Student: What surface does this nanobody cover on its target, an Rrf2 family transcriptional regulator from the Microgenomates group?

Target: MFRLSQKADYGLMLLSSLARSKKLIPISAIAQKNQISPKFLSQVANELKKAGILSSKEGISGGYTLARESDEIKLLDVLKVLEGDLIEGKCFEEGHECTCGAGEMWQQMKKQMEATLGKKTVADLVGAKGVDGE

Starting nanobody: EVQLQASGGGLVQAGGSLRLSCAASRSSSFIFGFGWYRQAPGKQRELVASINLYRDEDYPDSVKGRFAISRDNAENTVYLQMNSLKPEDTAVYYCNTRSAGKGDFWGQGTQVTVSS

A model of the two together, with the target as the first chain:
Amino acid sequence: MFRLSQKADYGLMLLSSLARSKKLIPISAIAQKNQISPKFLSQVANELKKAGILSSKEGISGGYTLARESDEIKLLDVLKVLEGDLIEGKCFEEGHECTCGAGEMWQQMKKQMEATLGKKTVADLVGAKGVDGE
Amino acid sequence: EVQLQASGGGLVQAGGSLRLSCAASRSSSFIFGFGWYRQAPGKQRELVASINLYRDEDYPDSVKGRFAISRDNAENTVYLQMNSLKPEDTAVYYCNTRSAGKGDFWGQGTQVTVSS
């Protein structure tokens, strides 16, 4: 499926917001600005934190920030954390003998997609806006 | 699905060491992290070590400096080296994986008993 889930879409939006600010931001502030459920956005943020993509600080002044530089966070890793493997099927499962005749084609497509996404980082989300450049 | 097998528990004298291991079976799921937890009788399960996609390690103060987590991505195996063990470390120890879209997967617990 080449369609982003709501979870992935919100994860990318969250990372873009944090990369632009470069400071600690409460989830409630980001959720309010984007009209998103704070609970759902917190779940997404927590998954990214568990993967090492985000850091958080608890308390009244708490919030989230990137755990590392935006150019060190590959978008492929973000999407895999939130979605799992981007192309799934029996031919990709370890130990499965693919009998469909198209298995090599699917493996090659997966490789090319991952190679393309593996060249992009969270920094590219900030630059993708264009007008302000940042 | 991911299946986990934990091993390495046992009885040890205070001040001693144990090394726990937990192997994840093959899976199509992307595994981005592992954790070790423990549960003593009458207490809630608590985190004692975690390691993430970038190999950052996290420990509560109660075990920091004494426990060390590591992972072998080639074998999908996570380890917990426990040194300077205290009777307070006595608990059932569990490992889990963190993978997208599947929730957390938990291994069978292994008993660690530290005698004084």

Tutor: It covers helical residues K50, A51, D77, K80 and V81 and loop residues G52, I53 and R68, a small hydrophobic patch among charges. Numbering is sequential along each chain, not an antibody scheme. All structures and binding effects here are computed and would need experimental confirmation.

Student: Taking that nanobody as the parent, what does F30N/Y54T do? Its F30, in CDR1, rests on target K80 and V81, and Y54, in CDR2, on target A51, G52, I53 and R68.

Tutor: The variant is far inferior by the score and has no reliable pose. Replacing two aromatic rings with small polar groups probably strips away too much packing.

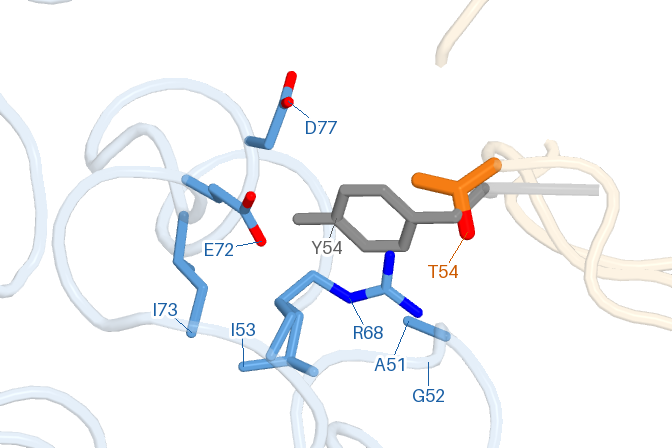
Y54T overlaid on the parent's pose near target G52, I53 and R68, with old side chains gray, new ones orange and target residues blue. Here and below, any dashes link polar atoms that lie close in one sampled model; a bond that most other predictions lack is treated as absent in the text.

Student: And F30N/L53Y? Binder L53 lies against target D77 and makes a backbone hydrogen bond to A51.

Tutor: This is predicted to impair binding severely, leaving placement uncertain. Tyrosine could keep the backbone bond but might crowd it, and F30's ring is gone too.

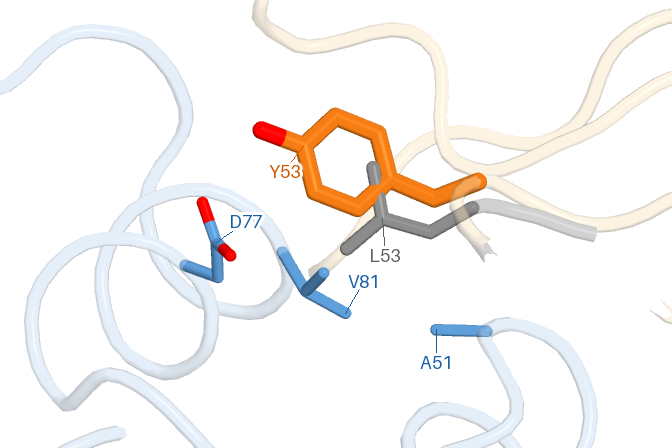
L53Y overlaid on the parent's pose beside target A51, D77 and V81.

Student: N52F/Y54A removes one ring from CDR2 and adds another at N52, which touches target A51 and G52.

Tutor: It is expected to be a much weaker binder, without a dependable pose. Phenylalanine may not fit there, and alanine cannot span the surface Y54 covers.

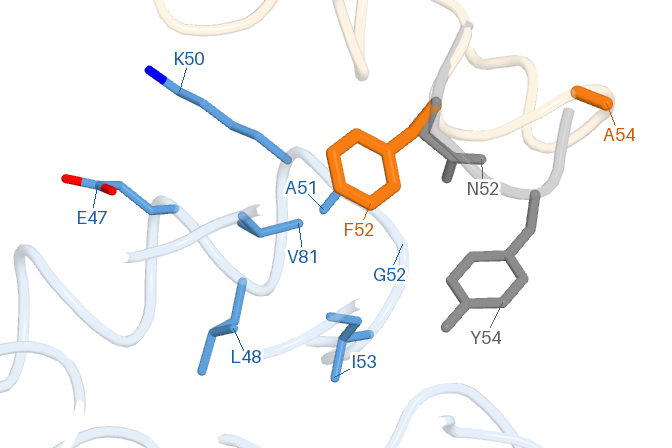
N52F/Y54A overlaid on the parent's pose near target A51, G52 and I53.

Student: What about N52L/D56E? Binder D56 forms a salt bridge with target R68.

Tutor: The pair is predicted to destabilize the complex greatly, and no clear arrangement emerges. Glutamate keeps the charge but reaches farther, while leucine lacks asparagine's polar amide; either could matter.

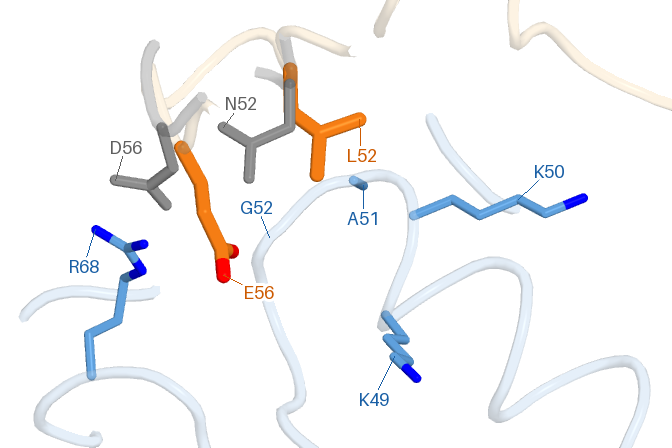
N52L/D56E overlaid on the parent's pose near target A51, G52 and R68.

Student: In R26T/F32I/N52L, two mutations fall in CDR1, where R26 grazes target E94 and F32 sits on target K50, A51 and V81.

Tutor: Together the three are expected to hurt badly, with no trustworthy pose. Isoleucine may cover the patch less well than a ring, though N52L recurs and could be responsible.

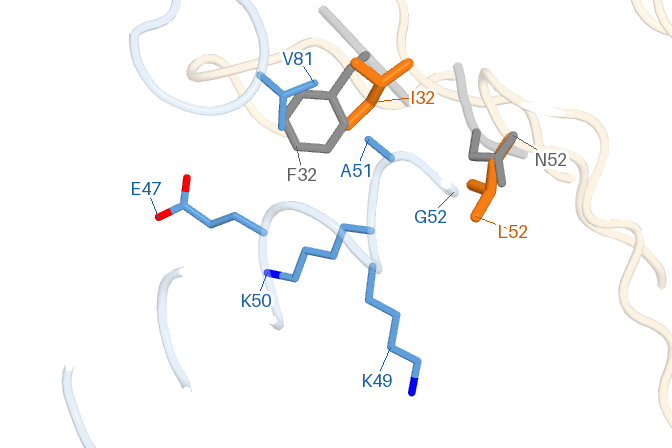
F32I/N52L near target K50, A51, G52 and V81.

Student: G33S/R55D alters a CDR1 and a CDR2 residue, neither in steady contact with the target.

Tutor: This variant is superior by the score and becomes the parent. S33 brushes target K50, D55 has no steady partner, and binder R98 gains a salt bridge to target E47. The effect may be indirect, through loop shape or overall charge, and neither mutation can be credited alone.

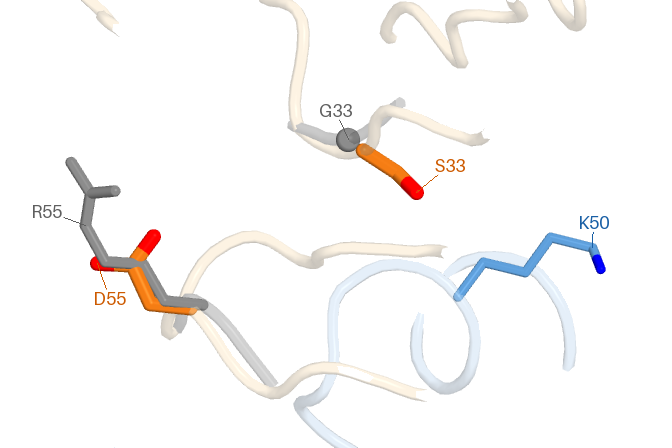
G33S/R55D with target K50.

Student: What if F30E/S33D puts acids where the binder meets target K80, V81 and K50?

Tutor: Binding is predicted to be greatly impaired, and the pose is unresolved. Nearby lysines might suit acids, but charge probably cannot replace a ring packed against valine.

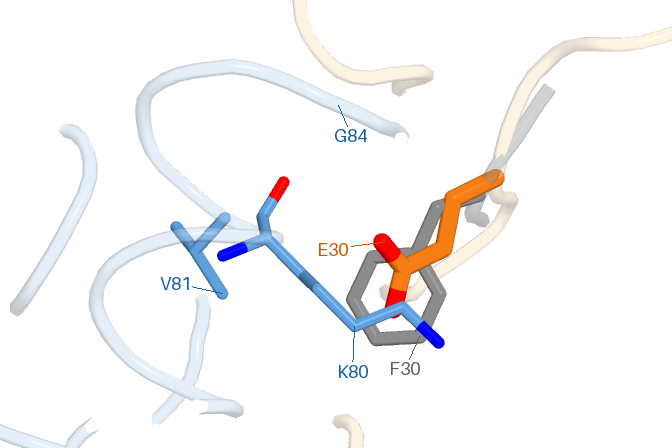
F30E overlaid on the parent's pose near target K80 and V81.

Student: How does F30G/Y54S fare? F30 still meets target K80 and V81, while Y54 now rests on G52, I53 and R68.

Tutor: It is far inferior by the score, with no convincing placement. Such small residues presumably leave both patches uncovered.

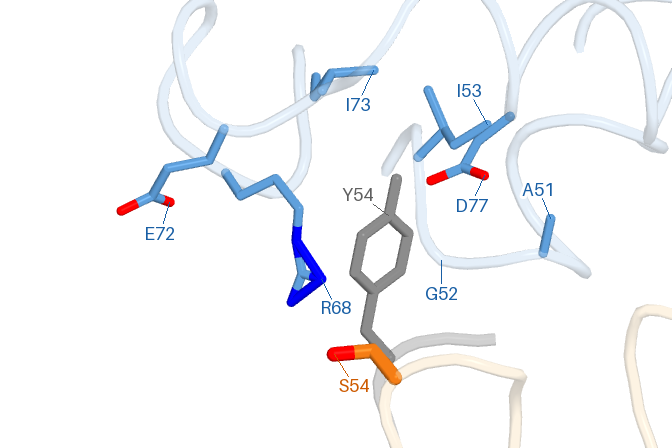
Y54S overlaid on the parent's pose near target G52, I53 and R68.

Student: F30W/S33G/Y54R puts large side chains on those same patches and removes the serine beside target K50.

Tutor: Expect a much weaker binder, again lacking a reliable pose. Tryptophan may be too bulky, and arginine could repel target R68, so size alone seems insufficient.

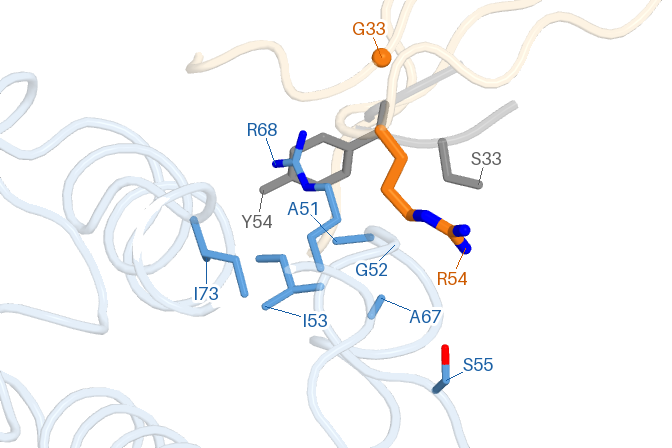
S33G/Y54R near target G52, I53 and R68.

Student: In CDR3, R98 pairs with target E47 but also lies against the like-charged K50, and G101 skims target V81. What does R98L/G101N do?

Tutor: It is predicted to destabilize the complex sharply, leaving the pose uncertain. Leucine cannot make the salt bridge, and asparagine may restrict a turn that glycine allows; this variant cannot separate the two.

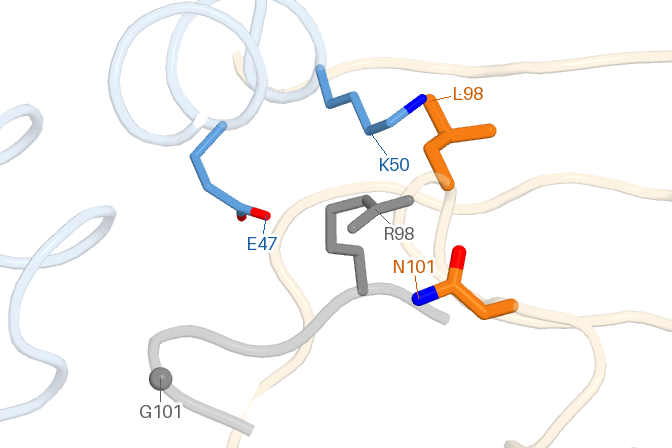
R98L/G101N overlaid on the parent's pose near target E47 and K50.

Student: F32W/N52A enlarges the ring on target K50, A51 and V81 and shortens the residue on target A51 and G52.

Tutor: That is expected to hurt, though a pose survives. W32 keeps those partners, while A52 only grazes target K50 and A51. Binder Y54 leaves target G52 and I53 to pack against and hydrogen-bond with D77, and the R98 salt bridge disappears. The new bond apparently does not repay the rearrangement.

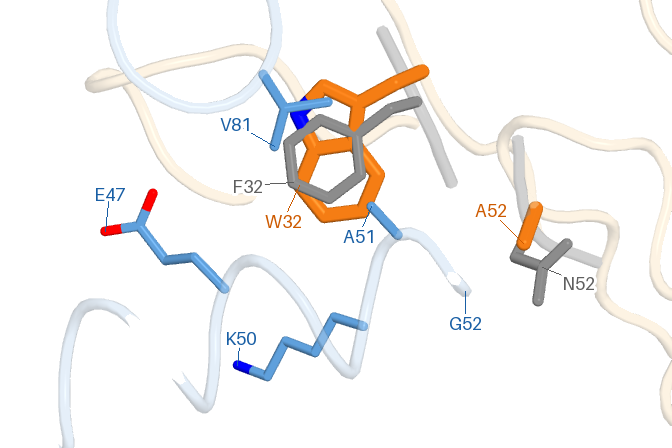
F32W/N52A near target K50, A51, G52 and V81.

Student: And F32M/L53I/Y54H? That changes the residue over target V81, the one on target A51 and D77, and the ring on the target's loops.

Tutor: By the score it is far inferior, with no dependable arrangement. The swaps look mild, but flexible methionine, isoleucine's earlier branch and histidine's smaller ring could each spoil a close fit.

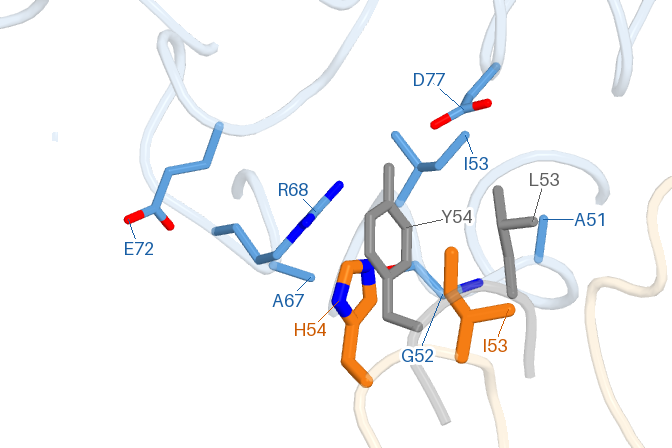
L53I/Y54H near target A51, G52, I53, R68 and D77.

Student: F32Y/F34R/R98L adds a hydroxyl to the ring on target K50, A51 and V81, changes F34, which has no steady target contact, and replaces the arginine between target E47 and K50.

Tutor: This is predicted to improve binding, so it becomes the parent. Y32 keeps the ring's partners, R34 makes no steady contact, and L98 packs against target K50. Relief of charge repulsion may offset the lost salt bridge. R98L is evidently tolerable here, which casts suspicion on G101N earlier, but no single mutation earns the credit.

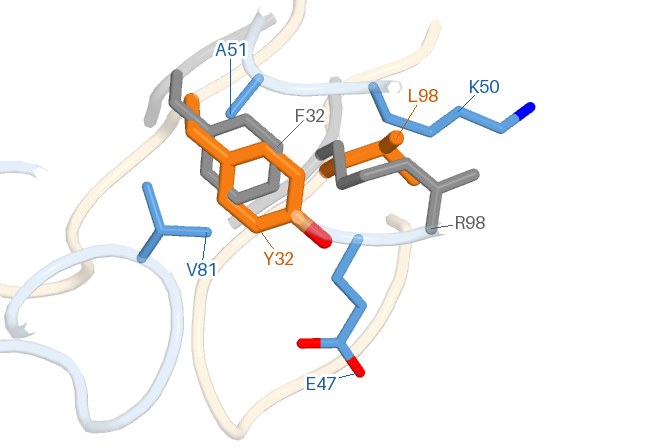
F32Y/R98L near target E47, K50, A51 and V81.

Student: What about N52V/Y54Q, at the two CDR2 residues covering target A51, G52, I53 and R68?

Tutor: It is expected to hurt greatly, and placement is unreliable. Valine loses the amide, and glutamine probably cannot imitate a broad, rigid ring.

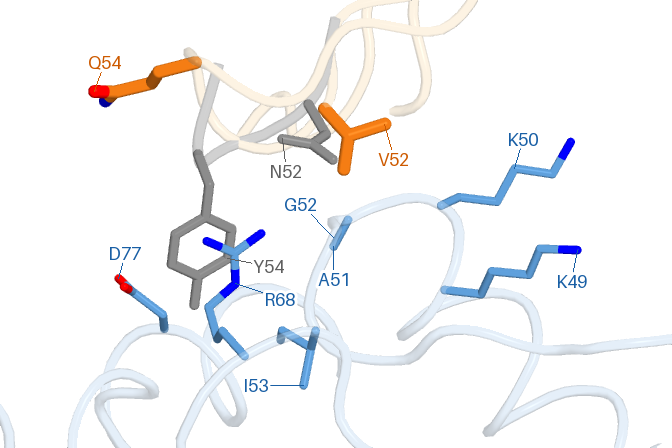
N52V/Y54Q overlaid on the parent's pose near target A51, G52, I53 and R68.

Student: F30L/Y54E keeps a hydrophobic residue for target K80 and V81, and swaps the ring beside target R68 for an acid.

Tutor: The complex is predicted to be strongly destabilized, with no clear pose. Any attraction to R68 seems unable to make up for losing two aromatic faces.

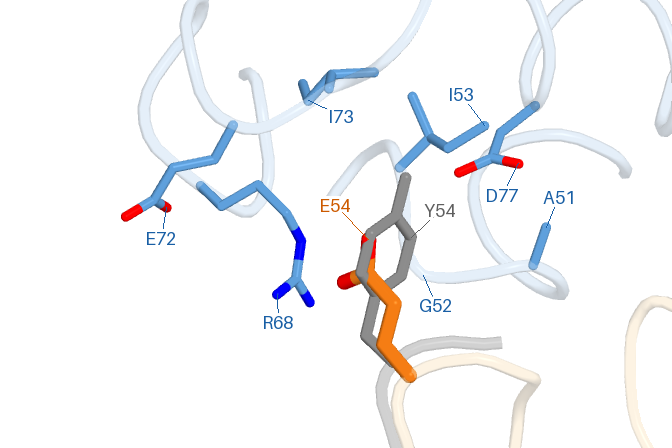
Y54E overlaid on the parent's pose near target G52, I53 and R68.

Student: Y32M/Y54M puts methionine in place of the tyrosines on target K50, A51 and V81 and on target G52, I53 and R68.

Tutor: It is expected to be a far weaker binder and finds no convincing pose. Methionine is hydrophobic, so flatness and rigidity may matter at one or both sites.

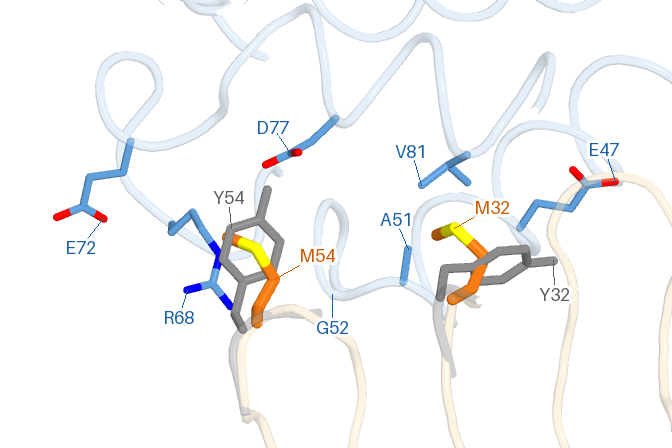
Y32M/Y54M overlaid on the parent's pose near target A51, G52, R68 and V81.

Student: And R26F/N52I, replacing the light touch on target E94 and the asparagine on target A51 and G52?

Tutor: Binding is predicted to suffer badly, with the pose unresolved. As with other hydrophobic replacements for N52, isoleucine may sit poorly against the target's backbone, though R26F could contribute.

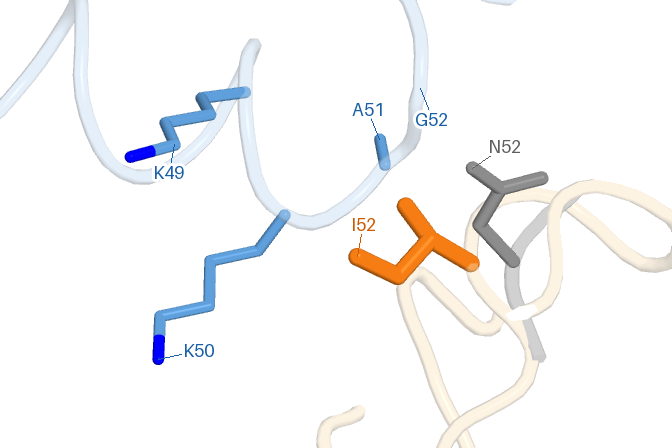
N52I overlaid on the parent's pose near target A51 and G52.

Student: A100G/D104E changes CDR3, where A100 rests on target V81 and D104 has no steady contact.

Tutor: The pair is predicted to stabilize the complex and is carried forward. G100 lightly touches target K80, V81, E83 and G84, while E104 has no steady partner. Glycine may let the loop settle differently, but these contacts do not clearly explain the gain.

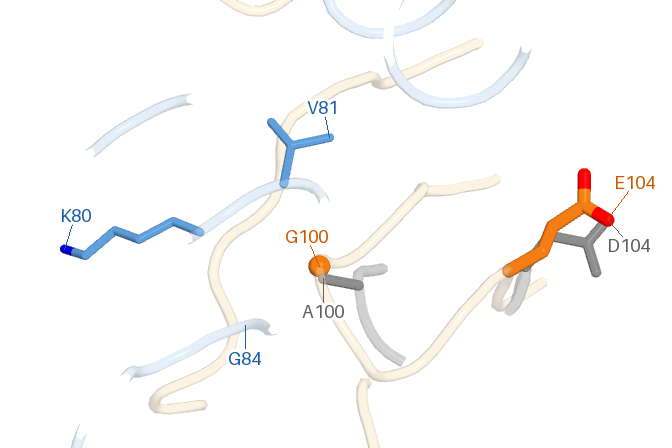
A100G/D104E near target K80, V81 and G84.

Student: Which design is best overall?

Tutor: That one, carrying F32Y/G33S/F34R/R55D/R98L/A100G/D104E. It is far superior to the start by the score, and its interface is confidently predicted.

Final nanobody: EVQLQASGGGLVQAGGSLRLSCAASRSSSFIYSRGWYRQAPGKQRELVASINLYDDEDYPDSVKGRFAISRDNAENTVYLQMNSLKPEDTAVYYCNTLSGGKGEFWGQGTQVTVSS

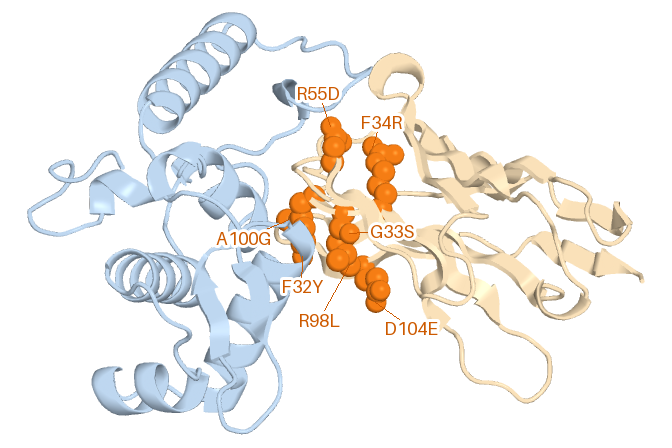
The final complex, with the target pale blue, the binder pale orange and side chains that differ from the start as orange spheres.

Student: So what does this target want from a binder?

Tutor: The predictions favor three aromatic rings: F30 on target K80 and V81, phenylalanine or tyrosine at binder position 32 on target K50, A51 and V81, and Y54 on target G52, I53 and R68. They also favor keeping the rest of the CDR2 contacts, with small, polar N52 against target A51 and G52, L53 making its backbone bond to A51, and acidic D56 paired with R68. At the edges, binder R26 rests on target E94, and leucine at binder position 98 can cover target K50 without adding like charge.

Because mutations always come in groups, these preferences are inferences. Still, the predictions argue against trading the rings for small, flexible or charged side chains, or making position 52 hydrophobic. They favor preserving that core and adjusting the residues around it.